Q: What is the target, and where does the binder sit on it?

A: The target is a flavin reductase-like domain-containing protein. The site spans helices, strands and loops, mixing positively charged side chains with nonpolar patches. Every structure and outcome here is a computed prediction, with no assay behind it.

Q: The target sequence is: MNLLTPIDGETDLRRVFSRFPTGVTALCAMDQDAPVGMTASAFVAISITPPLVSVCIKHGSATWRQLRSFGRIGISFLGASHAATARQLAQKGGDRFQGLGYETTPDGAVFLTDAGAWLDCSVEQEIAAGDHDIILFRLHRATTAEEIMPLVFHSSVFHTLTPIG

The starting design, an 87-residue minibinder, is: SAARRRAILDLLDDIYDALDEADPFGDAMALVDEDNMIIDVYGNDGSLTVRRNPDGSYTITIDADIDDDLAARIEARVAAALEKFDQ

Backbone model:
């Protein structure tokens, strides 16, 4: 067994954190007539009663600064087909949503098609935690697409699930 | 191959290190096309792409709202990581 390494700048925390697999989500909403969105891997289901989930977002995100002002935000659990979509939502130039399938709600939530689940949320609280904020969301409506295989982020790259045999 | 995948993950670590000093993207994730040697590192508000050209050289593209001096420093560190990777 290897010895533990002190956290004093010698430990590569990104490599450590990458050992924990996550799903990938997209947080999207309508800004007037144009969709806005970002991806996030730090999603956690928090509570059933009341229905709460969280996403950790790094300080200084311009896209989050825009999204946090809207009344509703759609959270999509990305499917295995969304690897290129996750990259596209991060681009600074061009139309992040060009060619993407999405649907909107009257309240301004945006949901990507072919996702494994869709959560219609509003911001409940923003909690400072080091260099990130924990964003607590209240769920209002949700549905799933159980046939969709999830997009998984692990070891700093995307993966497809394989059943344990 | 497993050895090539390990080498690419080590290169990714070096690229992440180059970005961490400046931290222009936030919460970066990566998409790797191992067969075509295309590596996209992207976060909330920016991306960096490494692509191997047919002649064996690399193209580094940064799409982020950062000044030219910062972009040049990141490119230089990524180029050094690529030189190590090719050894």
């Amino acid at each position: 067994m290897n010895l533990l390494t002190p956290i004093d700048g010698e430990t590569d925390l990104r490599r450590v954190f990458s050992r924990f697999p996550t799903g990938v989500t997209a947080l999207c909403a309508m800004d007037q007539d144009a969709p806005v969105g970002m991806t996030a891997s730090a999603f956690v289901a928090i509570s059933i009663t009341p229905p709460l989930v969280s996403v950790c977002i790094k300080h200084g995100s311009a896209t989050w600064r825009q999204l946090r002002s809207f009344g509703r935000i759609g959270i999509s659990f990305l499917g295995a087909s969304h690897a290129a979509t996750a990259r596209q939502l991060a681009q600074k130039g061009g139309d992040r949503f060009q060619g993407l399938g999405y649907e909107t709600t009257p309240d301004g939530a945006v949901f990507l098609t072919d996702a494994g689940a869709w959560l219609d949320c509003s911001v409940e609280q923003e909690i400072a935690a080091g260099d990130h904020d924990i964003i607590l969301f209240r769920l209002h409506r949700a549905t799933t697409a159980e046939e969709i295989m999830p997009l998984v982020f692990h070891s700093s790259v995307f993966h497809t699930l394989t059943p344990i045999g | 191959s497993a050895a090539r995948r390990r080498a690419i993950l080590d290169l990714l670590d070096d690229i992440y290190d180059a970005l961490d000093e400046a931290d222009p993207f936030g919460d970066a994730m990566a998409l790797v096309d191992e067969d075509n040697m295309i590596i996209d590192v992207y976060g909330n508000d920016g991306s960096l792409t490494v692509r191997r050209n047919p002649d064996g050289s690399y193209t580094i593209t940064i799409d982020a709202d950062i000044d030219d001096d910062l972009a040049a420093r990141i490119e230089a560190r990524v180029a050094a990581a690529l030189e190590k990777f090719d050894q």

Each step edits the baseline, the best binder so far. First come M29E and A30S, in its first strand. Met29 rests against target Val24, Thr39, Phe153 and Phe158, while Ala30 only grazes the target. Do these edits leave affinity intact?

A: No, predicted affinity drops, and the variant has no reliable placement. A charge in methionine's largely nonpolar niche is a likely cause, though the two edits are not separated.

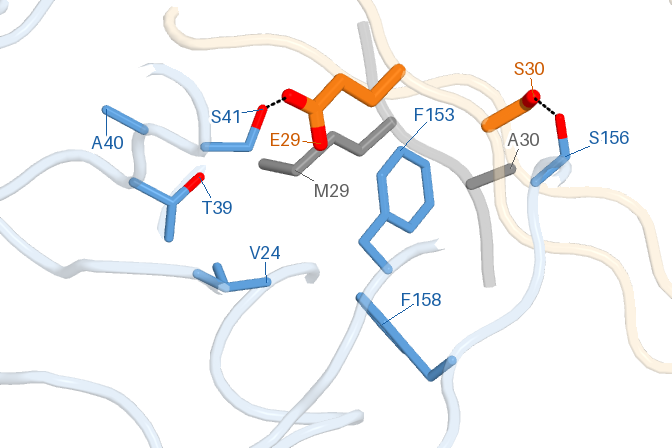
M29E and A30S near target Val24, Thr39, Phe153 and Phe158, with old side chains gray, new ones orange and target residues blue. Here and below, any dashes link polar atoms that lie close in one sampled model; some don't hold up in repeat predictions, and the text doesn't count them.

Q: Next are D20W and A28Y. Binder Asp20, in the first helix, forms a salt bridge with target Arg14, and binder Ala28, in a loop, brushes target Phe153. True or false: variant and baseline bind about equally?

A: True, as modelled, so the baseline stays. Trp20 lies against target Glu10, and Tyr28 still hardly reaches Phe153. Binder Asp10 loses its salt bridge to target Arg15, and binder Asp27 its hold on target Lys58. The new packing may offset those losses.

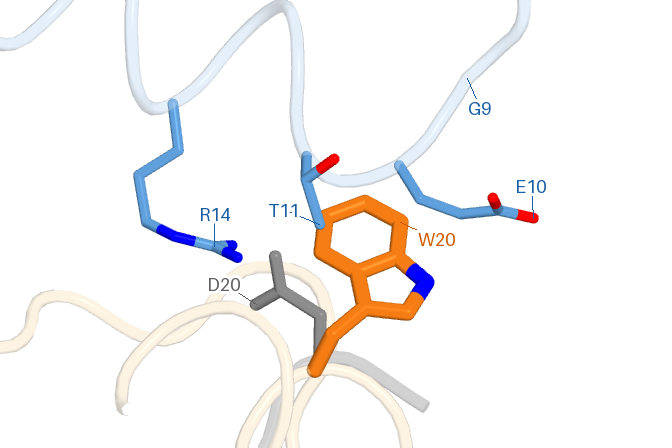
D20W beside target Glu10 and Arg14.

Q: Binder Asp27, in a loop, lies against target Lys58 and hydrogen-bonds to its backbone and to target His132. How should D27Y rank against the baseline?

A: Below it in predicted binding, with no dependable bound structure. A bulky ring probably cannot reproduce the small carboxylate's hydrogen bonds.

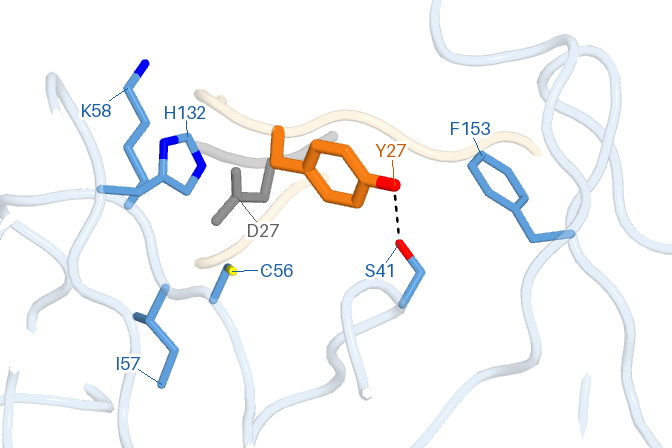
D27Y with target Ile57, Lys58 and His132.

Q: Binder Asp23, also in a loop, touches target Lys58 and pairs with its charge. Is D23W harmful or helpful to the complex?

A: Neither; it is predicted to be roughly neutral and is not kept. Trp23 still leans on Lys58, although binder Leu9 and Asp27 lose some packing. This salt bridge appears dispensable.

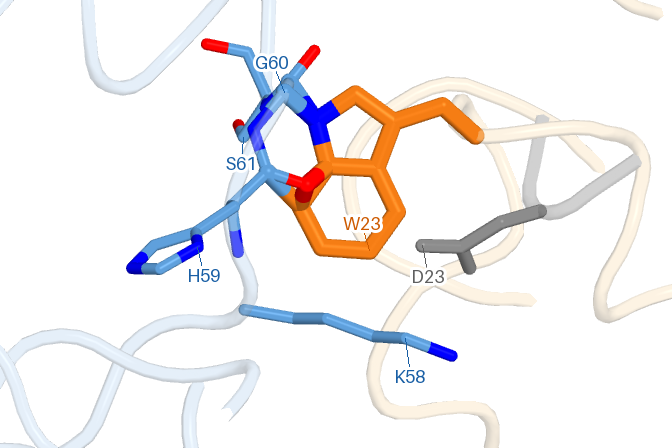
D23W near target Lys58 and Gly60, with the old binder laid onto the new pose.

Q: D27R replaces the binder aspartate that bonds to target Lys58 and His132. What is its impact on binding strength?

A: Computed binding strength decreases, and the binder's position becomes uncertain. Arginine is long and donates hydrogen bonds where aspartate accepts them, so it probably cannot serve the same partners.

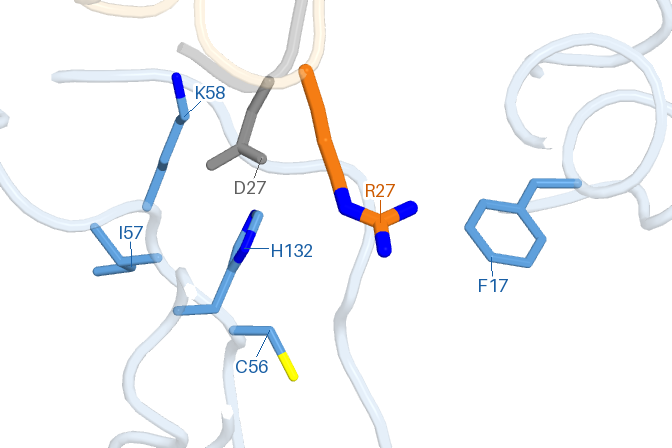
D27R with target Cys56, Lys58 and His132.

Q: Binder Gly46, in a loop, makes a backbone-to-backbone hydrogen bond with target Ala90. Does G46D leave affinity intact?

A: No, expected affinity falls, and no trustworthy complex emerges. Glycine allows backbone angles and close approaches that other residues resist, and this loop may need that freedom.

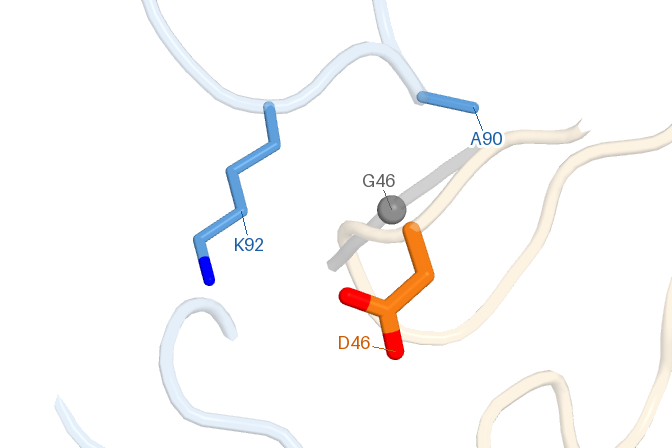
G46D beside target Ala90 and Lys92.

Q: Another binder loop glycine, Gly26, just skims target Lys58. Suppose I claim that the G26D variant and the baseline bind about equally. True or false?

A: False; the variant is predicted to bind worse. Its placement is too uncertain for contacts to explain why, but a nearby lysine is evidently no guarantee that an acid helps.

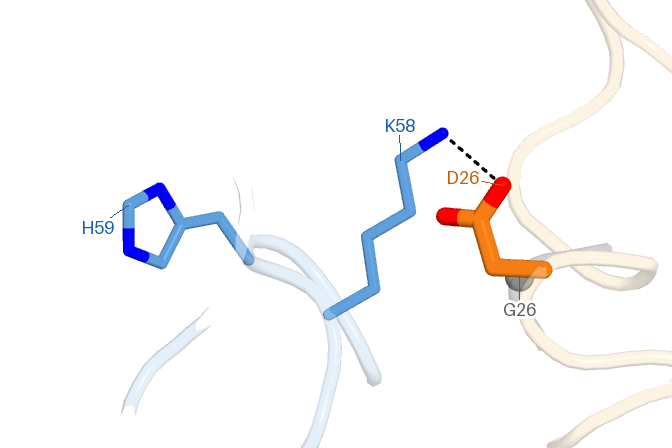
G26D near target Lys58 and His59.

Q: G26E puts a longer acid at that same light contact with target Lys58. Where does it rank?

A: Level with the baseline in the predictions, so Gly26 stays. Glu26 settles against Lys58, and binder Ala30 gains a backbone bond to target Phe158, while some packing elsewhere disappears. Glycine thus seems optional here; perhaps glutamate's extra reach places the charge where it is tolerated.

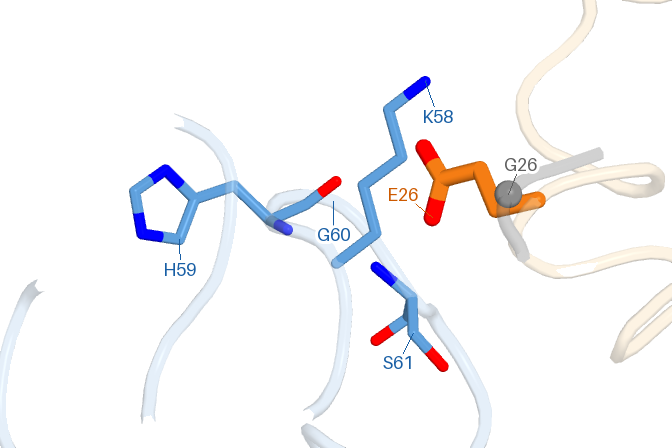
G26E near target Lys58, His59 and Gly60.

Q: G46P changes the binder glycine whose backbone bonds to target Ala90. Harmful or helpful?

A: Harmful, by prediction, with no well-defined docking. Proline restricts the backbone and lacks an amide hydrogen. Together with G46D, this suggests that the loop depends on glycine's small size or flexibility.

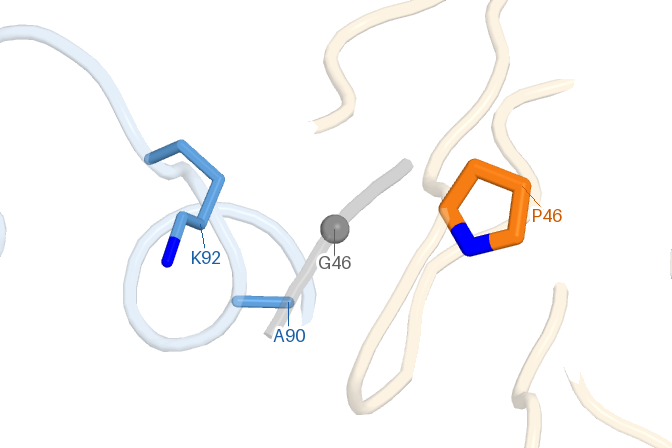
G46P near target Ala90 and Lys92, with the variant laid onto the earlier design's pose.

Q: D20E lengthens the binder acid paired with target Arg14, and L70R changes a second-helix leucine with no lasting target contact. What do they do together to binding strength?

A: Modelled binding strength is essentially unaffected, and neither is kept. Neither new side chain holds the target steadily, but binder Glu21 takes over the Arg14 bridge and gains a backbone hydrogen bond with target Lys58. The neighboring acid may be compensating.

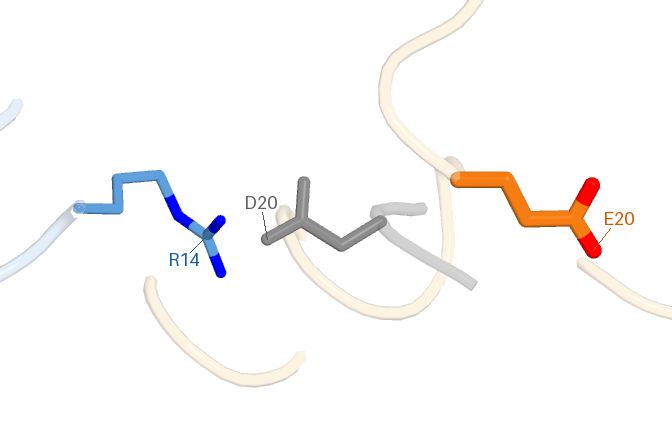
D20E beside target Arg14.

Q: Now take D27L with G43V. Binder Asp27 bonds to target Lys58 and His132, and binder Gly43, in a loop, lightly meets target Ala90. Is affinity preserved?

A: No, predicted affinity drops, leaving no credible bound arrangement. Leucine's side chain cannot hydrogen-bond, which fits the other results at position 27, but Val43 could also contribute.

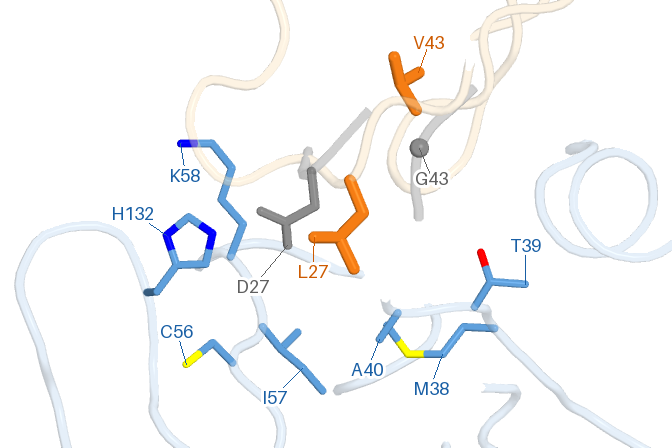
D27L and G43V with target Met38, Lys58 and His132, the variant laid onto the earlier design's pose.

Q: Binder Leu31, in the first strand, sits against target Phe158. How does L31V rank against the baseline?

A: Far above it in predicted binding, and it becomes the baseline. Val31 still meets Phe158. New hydrogen bonds involving backbone atoms link binder Arg5, Leu9 and Ala30 to target Ser155, Arg15 and Ser156, respectively, while some packing elsewhere is lost. Valine is shorter and favors strands, so it may seat this edge of the binder better.

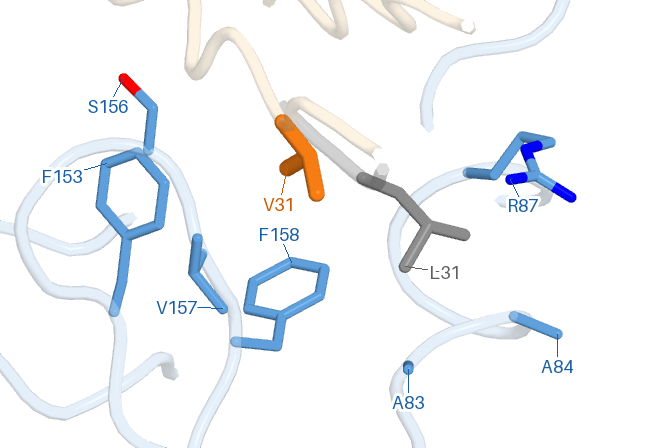
L31V with target Arg87, Ser156 and Phe158.

Q: In this baseline, Tyr42 in the binder's second strand contacts target Arg87 and Phe158. Does Y42L harm or help the complex?

A: It is predicted to help, and it is carried forward. Leu42 keeps both partners and adds target Ala90. Binder Met29 gains packing with target Phe158, and binder Asp45 with target Ala62. A smaller nonpolar side chain probably fits more snugly against the target's helix.

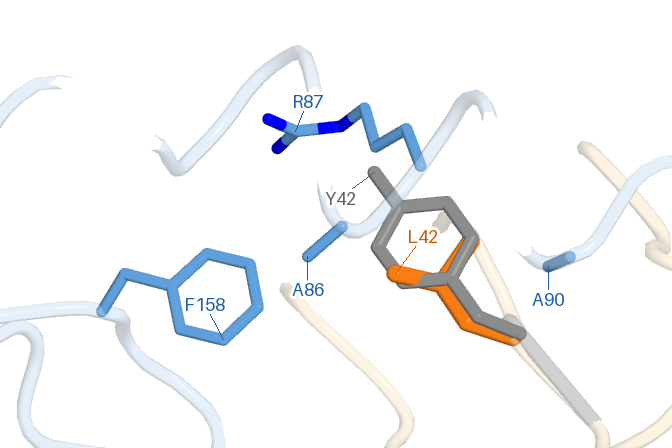
Y42L among target Ala86, Arg87, Ala90 and Phe158.

Q: Binder Asp63, in the fourth strand, rests on target Lys92. How does D63Q affect binding strength?

A: Computed strength is about the same, so the baseline stands. Gln63 makes only glancing contact with target Gln91 and Lys92, suggesting that the charge here contributes little.

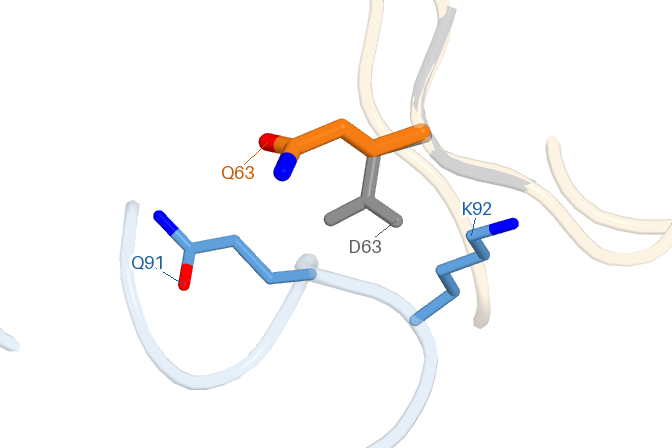
D63Q beside target Gln91 and Lys92.

Q: Does D63Y, replacing that same aspartate against target Lys92, leave affinity intact?

A: Yes, predicted affinity holds, without a gain to justify keeping it. Tyr63 lies on target Gln91 and forms a backbone-to-backbone bond with Lys92, which binder Asp65 now touches too. The position seems tolerant, and added contacts need not mean a better design.

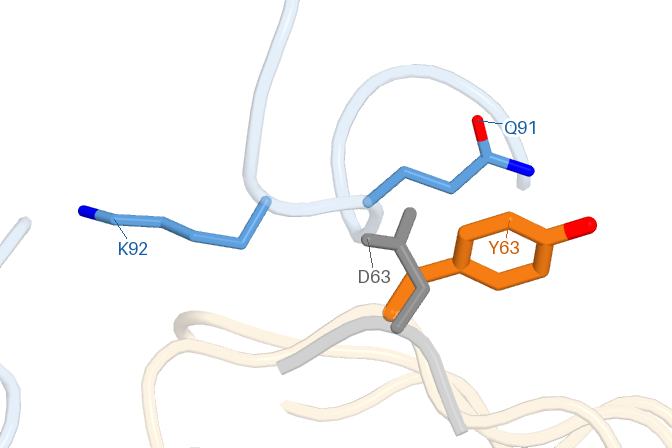
D63Y beside target Gln91 and Lys92.

Q: D20W now comes with S47V. Binder Asp20 currently bridges to target Arg14 and Lys58 but sits near the like charge of target Glu10. Binder Ser47, in the third strand, scarcely reaches target Ala90. True or false: variant and baseline bind about equally?

A: False; the variant is predicted to bind better, and both edits join the baseline. Trp20 lies against target Lys58 and Asp131, with a backbone hydrogen bond to Lys58. Val47 covers target Ala90 and Gln91, and binder Asp40 and Thr49 gain contacts with target Arg87. Added packing and relief of charge repulsion may both help. D20W was neutral with another partner edit on an earlier baseline, so neither edit can take sole credit.

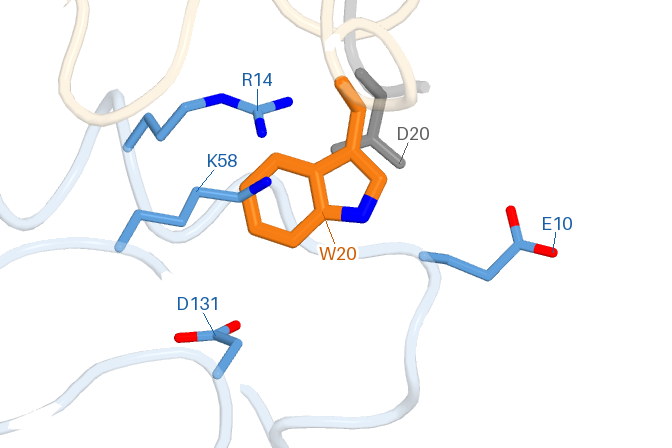
D20W with target Glu10, Arg14, Lys58 and Asp131.

Q: Binder Asp13, in the first helix, forms a salt bridge with target Arg15. How should D13Y be ranked?

A: Far below the baseline in modelled binding. Tyr13 leans on Arg15 and hydrogen-bonds to target Ser18, but the bridge is gone, and binder Ala30 and Val32 lose their backbone bonds to target Ser156. The ring may shift the binder enough to loosen that strand.

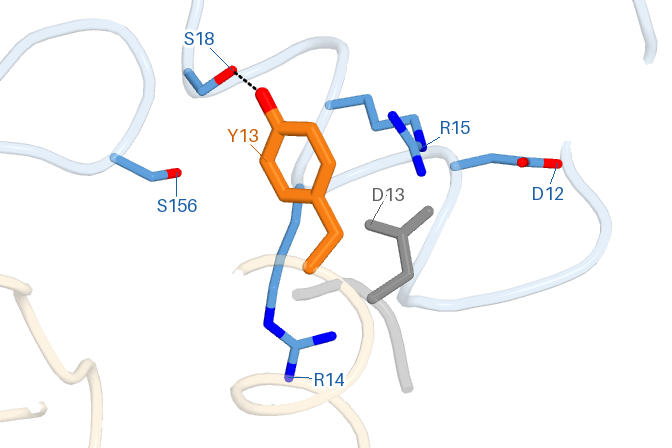
D13Y near target Arg15, Ser18 and Ser156.

Q: Binder Asp45, in a loop, hydrogen-bonds to the backbone of target Ala62 and Thr63 and to the Thr63 side chain, and pairs with target Arg96. What is the impact of D45I on binding strength?

A: Predicted strength decreases sharply, and the binder finds no convincing position. Isoleucine offers neither charge nor side-chain hydrogen bonds, so it probably leaves this polar pocket unsatisfied.

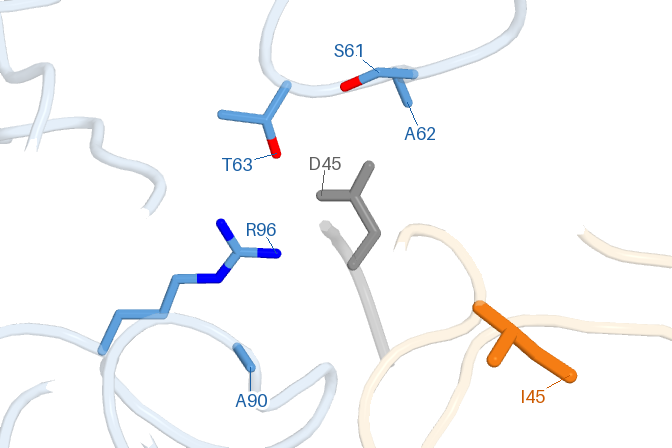
D45I near target Ala62, Thr63 and Arg96, with the variant laid onto the earlier design's pose.

Q: Which design is best overall?

A: The one carrying D20W, L31V, Y42L and S47V. It is predicted to bind far better than the start, with a confidently modelled interface. Its sequence is: SAARRRAILDLLDDIYDALWEADPFGDAMAVVDEDNMIIDVLGNDGVLTVRRNPDGSYTITIDADIDDDLAARIEARVAAALEKFDQ

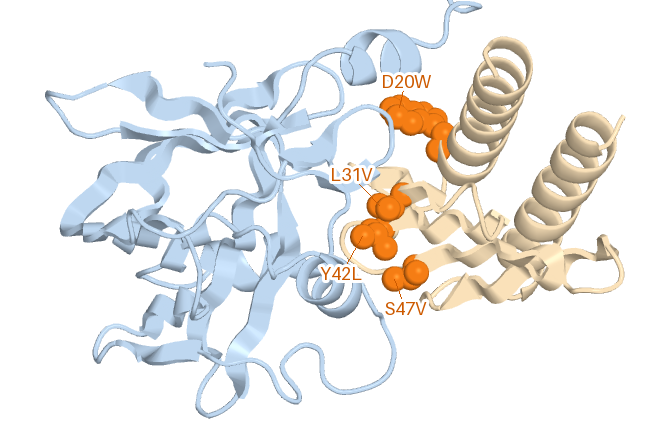
The whole final complex, with the target pale blue, the binder pale orange and side chains that differ from the start as orange spheres.

Q: What does this target want from a binder?

A: The predictions favor aspartates at three binder positions: Asp13 facing target Arg15, Asp27 bonding to target Lys58 and His132, and Asp45 engaging target Ala62, Thr63 and Arg96. They also favor glycine at binder position 46, against the backbone of target Ala90.

Around target Phe158, they favor nonpolar side chains of modest size: binder Met29, Val31 and Leu42, with the valine bringing a large gain. Binder Trp20 and Val47 are favored as a pair, adding packing near target Lys58 and Ala90. Binder positions 23 and 63 look tolerant.

They argue against trading those three aspartates for bulky or nonpolar residues, reversing the charge at binder position 27, replacing Gly46, or putting aspartate at position 26. A charge in place of Met29 is probably best avoided too.